# Nanobody recognition of a PIN domain surface

The surface covered by this nanobody consisted mostly of helices, bordered by loops, and mixed hydrophobic side chains with polar and charged ones. It belonged to a PIN domain-containing protein from the TACK group of archaea, and the sequence used may represent a single domain. All structures and binding effects described here were predicted by computation, not measured.

Target sequence: MALLENDTIFAYLNEYDPNHATAERIFQKLEKGDIQVEISSVSLIEMELIYRSEKMEDKLLKHLAAVAALPNVKYIALTPDVAVASVYLRQTLNLTFFDSHYAATALNLDRTIISFDKAYDKVPGLTRIKPDTI

Starting nanobody: EVQLVESGGGLVQPGGSLTLSCAASGSIFSIYITAWYRQAPGKKRELVAGITNDGSTNYMDSVKGRFTISRDNAKNSVYLQMNSLRAEDTAVYYCTALASSRDRPGVHLYWGQGTLVTVSS

Predicted structure:
């Protein structure tokens, strides 16, 4: 069971995203139960921060509710262990703030992440699954 | 579990050299990243140098060209060669490892107890 990165969720929620078609196929499989994924609780915080910075707050409740209603998703709460590891990854590998949290979360679980972002490829012990291969 | 034990700290004159060692032991499955942190009195703990399992290194700016991190996979050990030491390098140095153990799932951060380095005339 892989951790689903926000980049795929955002690609699904925005019909004009160049990766929308790929994300749509993944979410169709998720709805059918052909795949199951994990989503970090930190992903929901990132979504709110992005929507505020992009002045999309009027869409926030609708999109959070849609994500919360997804079937075959296990939500992963942030733990102190993962938070510490995220800072360590950020300092030693120069990952961005949220990328470090998702990498640390996945490493604590099944060590797999679904993402368009090649930055995860430099994380030792983590396997990135390209969304177009799902 | 994984234990990290540092050695090689001590008193050294400015301009001198010192080699710190860190031995990892216990129920180790894999070690992915090792790094040295240091904490001087009254200062925050800071990353000094890190090395990944494929050999990629990262150094803080003030130690570049003076310090070299290396690892010996056969001995599960990491080393910090410190050259051209300065008074501001005085600190407790901590070994760290991002590793998996045979005792539990996942990858976790482990810390050593620290070794004191004093640079003084």
């Amino acid at each position: 069971m892989a951790l689903l990165e926000n980049d795929t969720i955002f690609a699904y929620l925005n019909e004009y995203d160049p990766n929308h078609a790929t994300a749509e196929r993944i979410f169709q499989k998720l709805e059918k139960g052909d795949i199951q994924v994990e989503i970090s609780s930190v992903s929901l915080i990132e979504m709110e921060l992005i929507y505020r910075s992009e002045k999309m707050e009027d869409k926030l409740l609708k999109h959070l509710a849609a994500v919360a209603a997804l079937p075959n998703v296990k939500y992963i709460a942030l733990t102190p262990d993962v938070a510490v590891a995220s800072v360590y990854l950020r300092q030693t590998l120069n990952l961005t703030f949220f990328d470090s949290h998702y990498a640390a979360t996945a490493l604590n679980l099944d060590r797999t992440i679904i993402s368009f972002d090649k930055a995860y490829d430099k994380v030792p012990g983590l396997t990135r699954i390209k969304p177009d291969t799902i | 579990e994984v234990q990290l034990v540092e050695s090689g700290g001590g008193l050294v004159q400015p301009g001198g050299s010192l080699t710190l060692s860190c031995a990892a032991s216990g129920s180790i499955f894999s070690i992915y990243i090792t790094a040295w942190y240091r904490q001087a009195p009254g200062k925050k703990r800071e990353l000094v140098a890190g090395i990944t399992n494929d050999g990629s290194t990262n150094y803080m700016d003030s130690v570049k060209g003076r310090f070299t991190i290396s690892r010996d996979n056969a001995k599960n050990s990491v080393y910090l060669q410190m050259n051209s030491l300065r008074a501001e390098d005085t600190a407790v140095y901590y070994c760290t490892a991002l590793a998996s153990s045979r005792d539990r799932p996942g990858v976790h951060l482990y810390w050593g107890q620290g070794t004191l380095v004093t640079v003084s005339s």

Residues are numbered sequentially along each chain, without an antibody numbering scheme, and CDR1 to CDR3 are the binder's variable loops. Each variant was made from, and compared with, the best design up to that point, called the parent sequence.

## 1. Isoleucine 33 to phenylalanine and serine 100 to lysine

Changing isoleucine 33 to phenylalanine in CDR1 and serine 100 to lysine in CDR3 was predicted to impair binding severely. Ile33 had nestled among the target's Tyr88, Thr92, Leu93 and Pro124, whereas Ser100 only grazed target Arg111. The variant could not be placed reliably. The larger ring may have crowded the site, but the two effects were not separated.

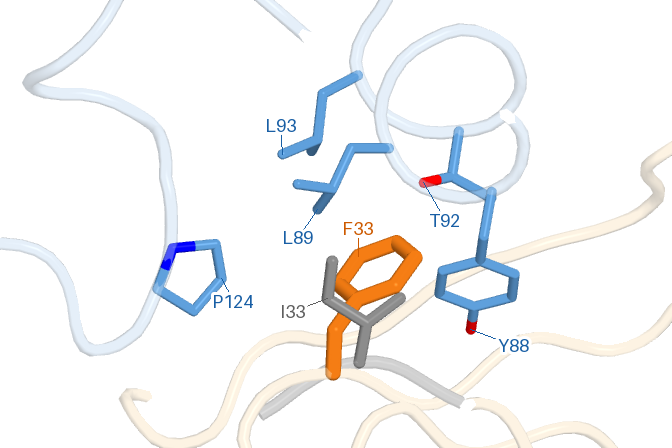
Isoleucine 33 (gray) to phenylalanine (orange), with target Tyr88, Leu89, Thr92, Leu93 and Pro124 in blue. Here and below, any dashes link polar atoms that lie close in one sampled model; the text counts only contacts that most of the models share.

## 2. Alanine 35 to tyrosine

The calculation strongly disfavored alanine 35 to tyrosine in CDR1. The small alanine had rested against target Tyr88, and no dependable complex emerged after its replacement. There was probably too little room for another aromatic ring.

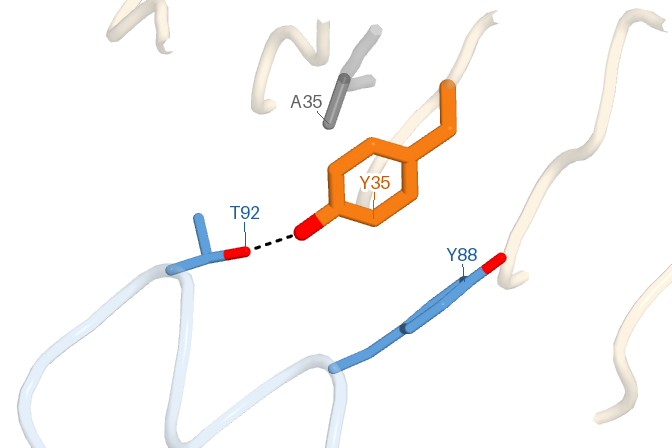
Alanine 35 to tyrosine, beside target Tyr88 and Thr92.

## 3. Threonine 34 to methionine

With threonine 34 changed to methionine in CDR1, the nanobody was predicted to bind far better. Both residues made only marginal contact with target Tyr88, but other contacts shifted. The binder gained hydrogen bonds from its Ala35 backbone to Tyr88 and from Asn58 to the backbone of target Thr92, while Leu98 reached target Ala85. Its Val107 lost a backbone hydrogen bond with target Leu107 and contact with target Arg111.

The benefit therefore seemed indirect, perhaps arising from packing within the nanobody that repositioned its binding face. This variant became the parent sequence.

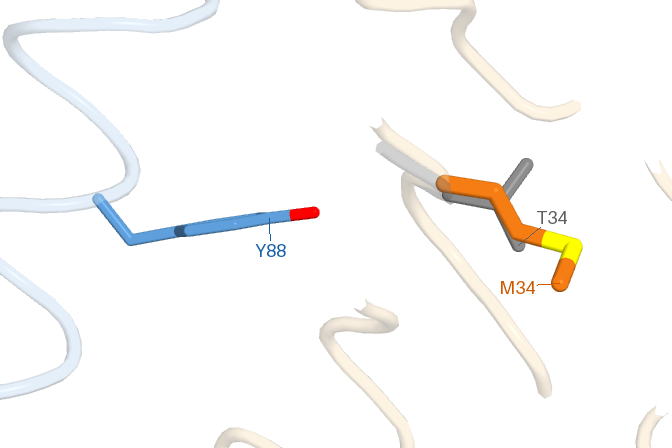
Threonine 34 to methionine, with target Tyr88.

## 4. Leucine 98 to isoleucine and valine 107 to methionine

Two CDR3 changes, leucine 98 to isoleucine and valine 107 to methionine, were together predicted to weaken binding greatly. Leu98 had lain across the target's Ala85, Tyr88 and Leu89. Val107 had touched target Leu107 and bonded through its backbone to target Asn108. The variant's placement was uncertain, and since both replacements were hydrophobic, shape at either position was a plausible cause.

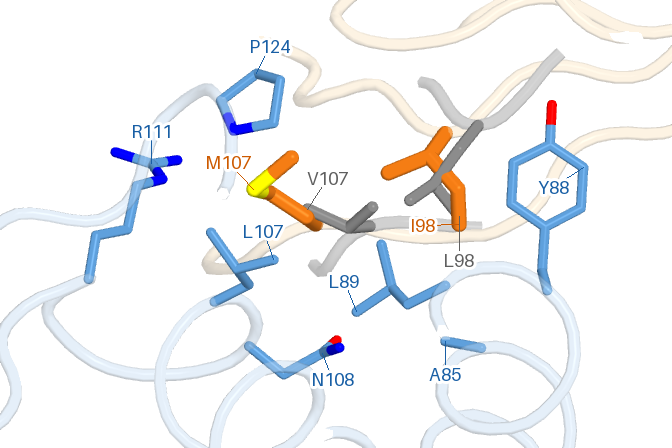
Leucine 98 to isoleucine and valine 107 to methionine, with target residues including Ala85, Tyr88, Leu89, Leu107 and Asn108.

## 5. Asparagine 58 to leucine and leucine 109 to isoleucine

The variant combining asparagine 58 to leucine in CDR2 with leucine 109 to isoleucine in CDR3 was predicted to bind worse. Leu58 could not replace the amide's hydrogen bonds to the backbone of target Gln91 and Thr92. Ile109 kept target Tyr88 but exchanged target Val84 for Ala85. Meanwhile, binder Ala35 lost its hold on Tyr88, and Leu98 lost Ala85. Either change could have been responsible.

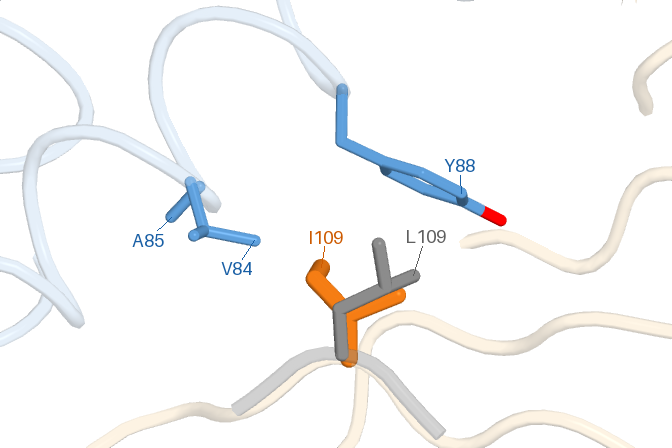
Leucine 109 to isoleucine, with target Val84, Ala85 and Tyr88.

## 6. Leucine 109 to tyrosine

Leucine 109 to tyrosine was heavily disfavored by the calculation. The leucine had spanned target Val84 and Tyr88, but tyrosine touched only Val84. Hydrogen bonds from binder Ala35 to Tyr88 and from binder His108 to target Asp81 also disappeared, suggesting that the rigid ring disturbed the surrounding fit.

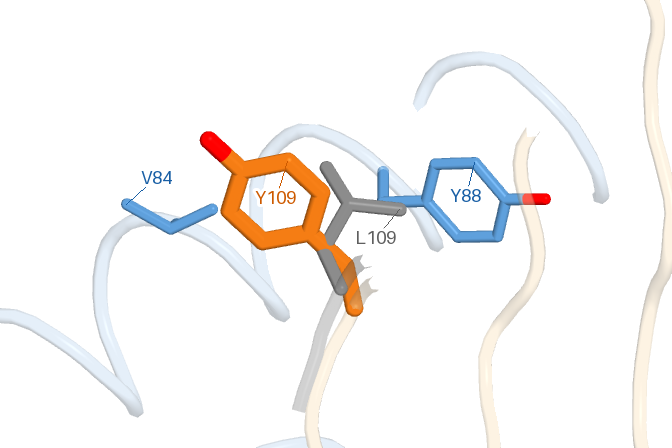
Leucine 109 to tyrosine, beside target Val84 and Tyr88.

## 7. Leucine 98 to arginine

Binding was predicted to weaken sharply on changing leucine 98 to arginine. The leucine had covered the target's Ala85, Tyr88 and Leu89, and the variant found no trustworthy binding orientation. Burying a long, charged side chain against that largely nonpolar patch was probably costly.

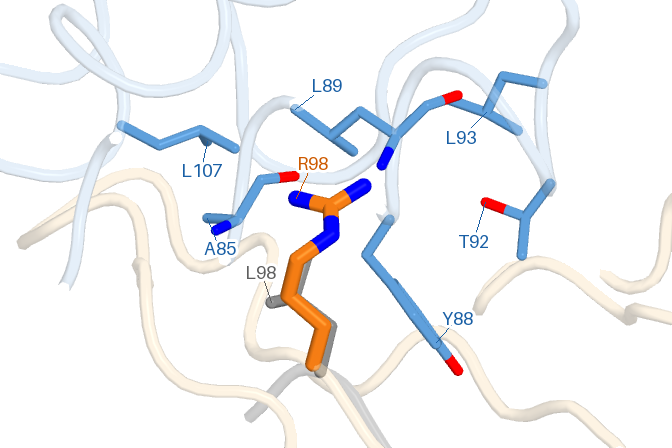
Leucine 98 to arginine, laid onto the parent's pose, with target residues including Ala85, Tyr88 and Leu89.

## 8. Isoleucine 33 to serine

After the single change of isoleucine 33 to serine, the nanobody was predicted to bind far worse. No reliable complex was obtained. Small, polar serine presumably could not supply the fitted hydrocarbon surface that isoleucine had presented to target Tyr88, Thr92, Leu93 and Pro124.

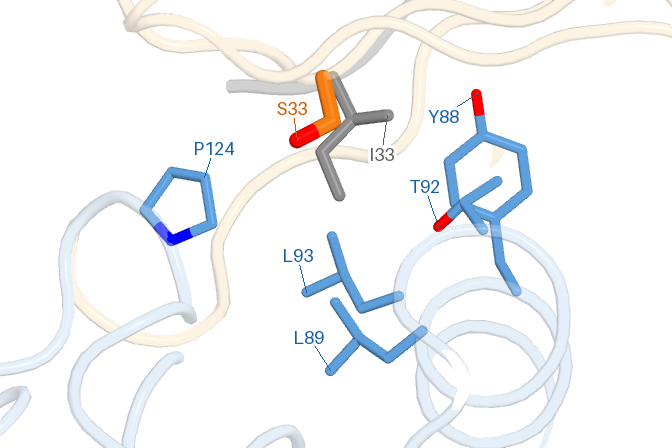
Isoleucine 33 to serine, laid onto the parent's pose, with target Tyr88, Leu89, Thr92, Leu93 and Pro124.

## 9. Histidine 108 to lysine

Histidine 108 to lysine, in CDR3, was predicted to impair binding. Histidine had both pressed against target Asp81 and hydrogen-bonded to it, whereas lysine scarcely met it. Binder Arg104 formed a salt bridge with Asp81 instead. Complementary charge apparently did not make up for the close contact of a ring.

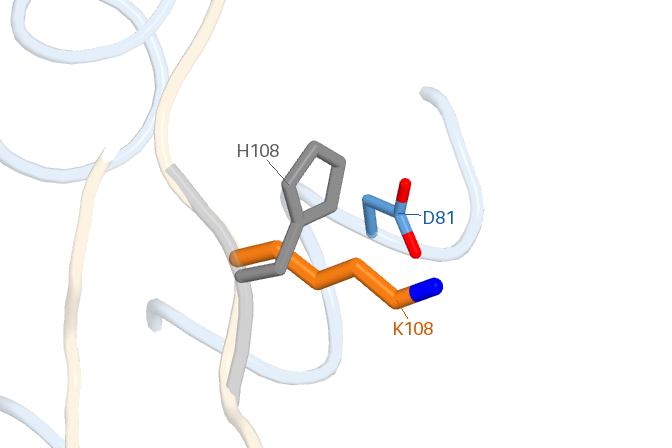
Histidine 108 to lysine, with target Asp81.

## 10. Leucine 98 to phenylalanine

The calculation disfavored leucine 98 to phenylalanine. The ring retained the target's Ala85, Tyr88 and Leu89 and also reached its Leu107. However, binder Ala35 lost its hydrogen bond to Tyr88, and His108 no longer lay against target Asp81. The extra bulk seemed to gain local contact at the expense of the wider fit.

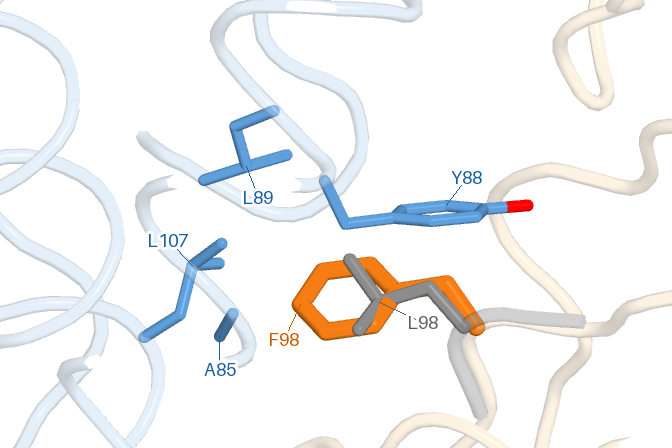
Leucine 98 to phenylalanine, among target Ala85, Tyr88, Leu89 and Leu107.

## 11. Serine 30 to glutamate and tyrosine 32 to leucine

In CDR1, serine 30 to glutamate together with tyrosine 32 to leucine was predicted to improve binding. Ser30 had made no steady contact, while Glu30 formed a salt bridge with target Arg111. Tyr32 had hydrogen-bonded to that arginine and touched target Pro124 and Gly125, whereas Leu32 settled against target Leu107 and Pro124.

The pair may have divided the work, one residue meeting the charge and the other the hydrophobic surface, although neither was tested alone. Both were carried into the parent sequence.

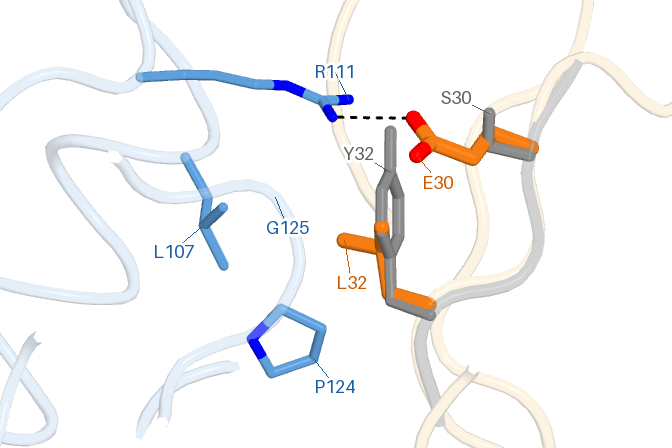
Serine 30 to glutamate and tyrosine 32 to leucine, with target Leu107, Arg111, Pro124 and Gly125.

## 12. Leucine 98 to valine

Changing leucine 98 to valine was predicted to weaken binding. Valine kept contact with target Tyr88 but lost target Ala85 and Leu89. One carbon shorter than leucine, it appeared unable to span this part of the helix.

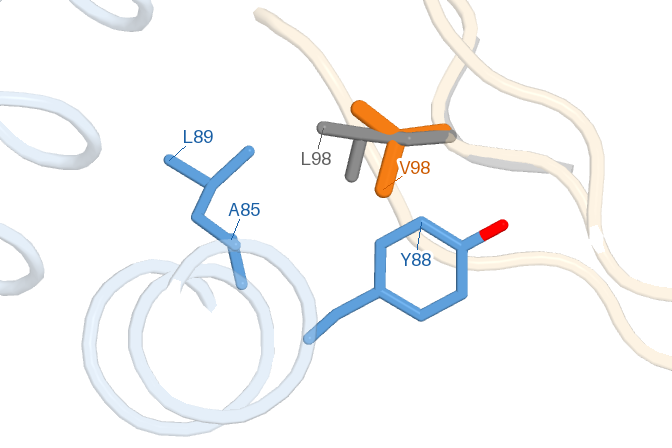
Leucine 98 to valine, with target Ala85, Tyr88 and Leu89.

## 13. Isoleucine 33 to glutamine and glycine 106 to isoleucine

A variant carrying isoleucine 33 to glutamine and, in CDR3, glycine 106 to isoleucine was predicted to bind much worse. Neither new residue held a steady contact, so Ile33's hydrophobic packing vanished, as did Gly106's faint touch on target Asn108. Ala35's bond to target Tyr88 and His108's packing against target Asp81 were also lost. Polarity at position 33 was a plausible cause, but replacing a flexible glycine could also have distorted CDR3.

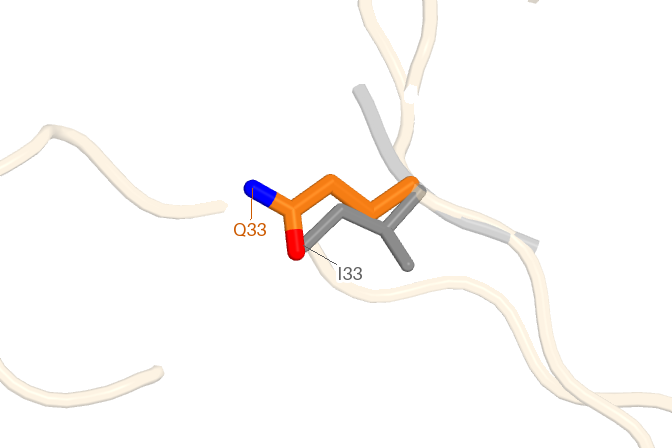
Isoleucine 33 to glutamine, with the parent binder laid onto the new pose and no target residue near enough to draw.

## 14. Asparagine 58 to serine

Asparagine 58 to serine was predicted to leave binding about the same. The hydroxyl kept a hydrogen bond to the backbone of target Thr92, while the bond to target Gln91 lapsed. A smaller polar group seemed sufficient here, though the parent sequence retained asparagine.

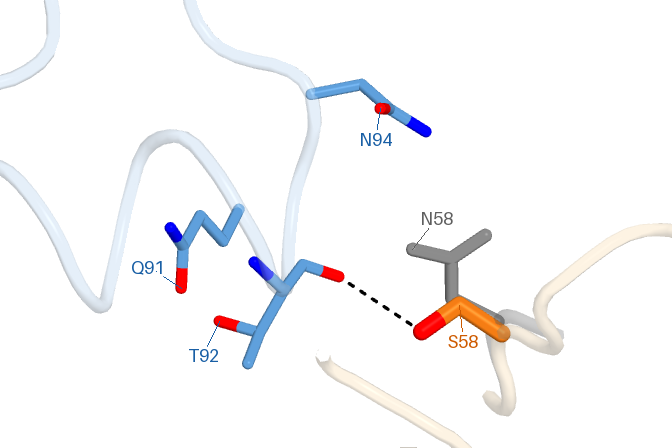
Asparagine 58 to serine, near target Gln91, Thr92 and Asn94.

## 15. Alanine 35 to leucine

Alanine 35 to leucine was predicted to impair binding greatly. Alanine had sat close enough to target Tyr88 for both packing and a backbone hydrogen bond, and the variant had no well-defined placement. As with tyrosine at this position, added volume probably blocked that close approach.

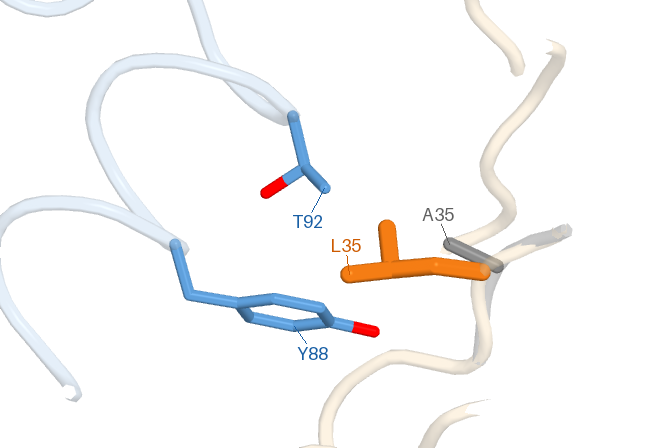
Alanine 35 to leucine, laid onto the parent's pose, with target Tyr88 and Thr92.

## 16. Leucine 32 to aspartate and threonine 96 to glycine

The calculation strongly disfavored leucine 32 to aspartate combined with threonine 96 to glycine in CDR3. Asp32 kept target Pro124 but lost target Leu107. Gly96 offered target Tyr88 only a backbone hydrogen bond, where threonine had both bonded and packed. Glu30's salt bridge to target Arg111 and Asn58's bond to target Thr92 also broke. Each change removed nonpolar contact, and both may have contributed.

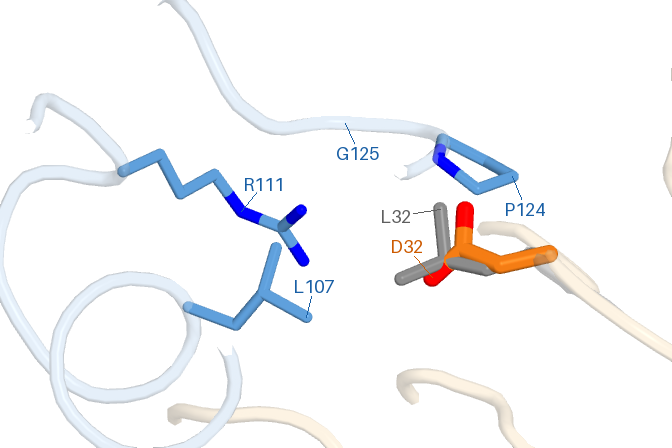
Leucine 32 to aspartate, with target Leu107, Arg111, Pro124 and Gly125.

## 17. Glutamate 30 to arginine and leucine 109 to isoleucine

Glutamate 30 to arginine, paired with leucine 109 to isoleucine, was predicted to weaken binding severely. The charge reversal removed the salt bridge to target Arg111, and Ile109 again moved from target Val84 to Ala85. Binder Leu32 and Leu98 lost target Leu107 and Ala85, respectively, and Ala35 lost its bond to target Tyr88. A new hydrogen bond from Asn58 to target Asn94 evidently did not compensate. The penalty could not be assigned to either change alone.

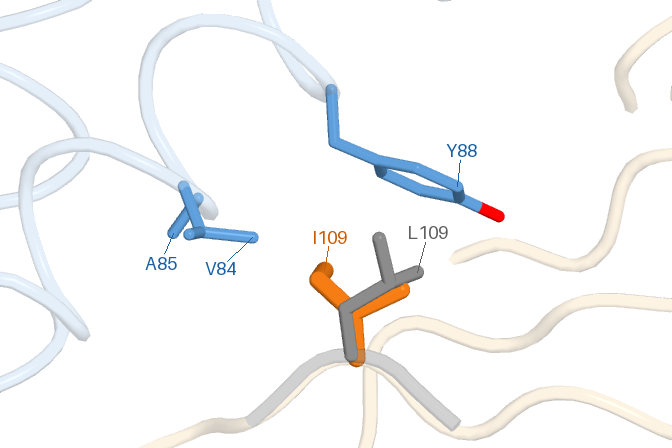
Leucine 109 to isoleucine, beside target Val84, Ala85 and Tyr88.

## 18. Histidine 108 to tyrosine

Histidine 108 to tyrosine was neither clearly favored nor disfavored by the calculation. Tyrosine lay against target Asp81 without the hydrogen bond, suggesting, alongside the lysine result, that ring packing mattered here. Binder Ser100 gained a hydrogen bond to the backbone of target Leu107, while binder Arg102 came against the like-charged target Arg111. These effects may have balanced, and the parent sequence was kept.

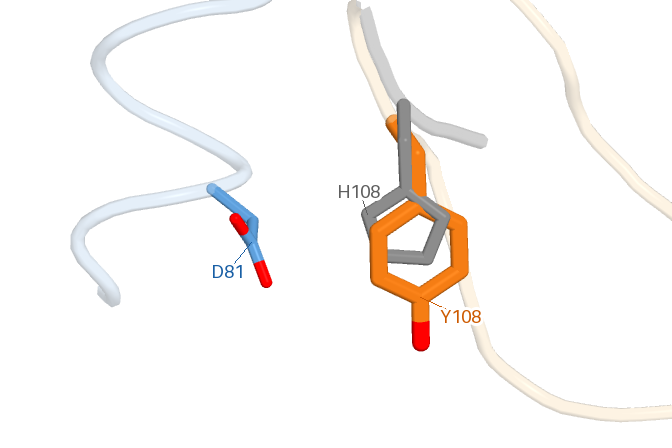
Histidine 108 to tyrosine, with target Asp81.

## What the predictions favored

The best design was variant 11, which carried serine 30 to glutamate, tyrosine 32 to leucine and threonine 34 to methionine. It was predicted to bind far better than the starting nanobody, and its interface was modelled with confidence.

Final nanobody: EVQLVESGGGLVQPGGSLTLSCAASGSIFEILIMAWYRQAPGKKRELVAGITNDGSTNYMDSVKGRFTISRDNAKNSVYLQMNSLRAEDTAVYYCTALASSRDRPGVHLYWGQGTLVTVSS

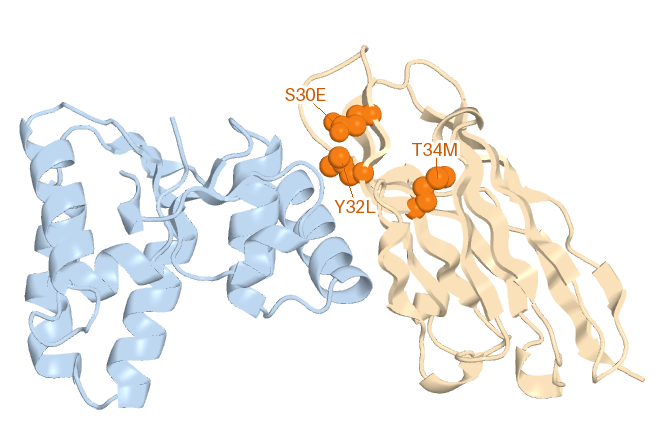
The final complex, with the target pale blue, the binder pale orange and side chains that differ from the start as orange spheres.

The modelled interface centered on target Tyr88, surrounded by the binder's Ile33, Ala35, Tyr37, Thr96, Leu98 and Leu109. Here the predictions favored closely fitted aliphatic side chains: isoleucine at 33, a small alanine at 35, and leucine at 98 and 109. Methionine was strongly preferred to threonine at 34, apparently as indirect support. Binder Tyr37, Leu47 and Thr52 also made contacts but were never varied, and Thr96 and Val107 were changed only alongside other residues.

Around this center, the predictions favored glutamate at 30 facing target Arg111, together with leucine at 32 against target Leu107 and Pro124. They accepted asparagine or serine at 58 for bonding to the target backbone, and a histidine or tyrosine ring at 108 against target Asp81. They argued against bulk at 35, serine at 33, a shorter, aromatic or positively charged residue at 98, lysine at 108 and tyrosine at 109. On the weaker evidence of paired changes, they also discouraged positive charge at 30 and negative charge at 32.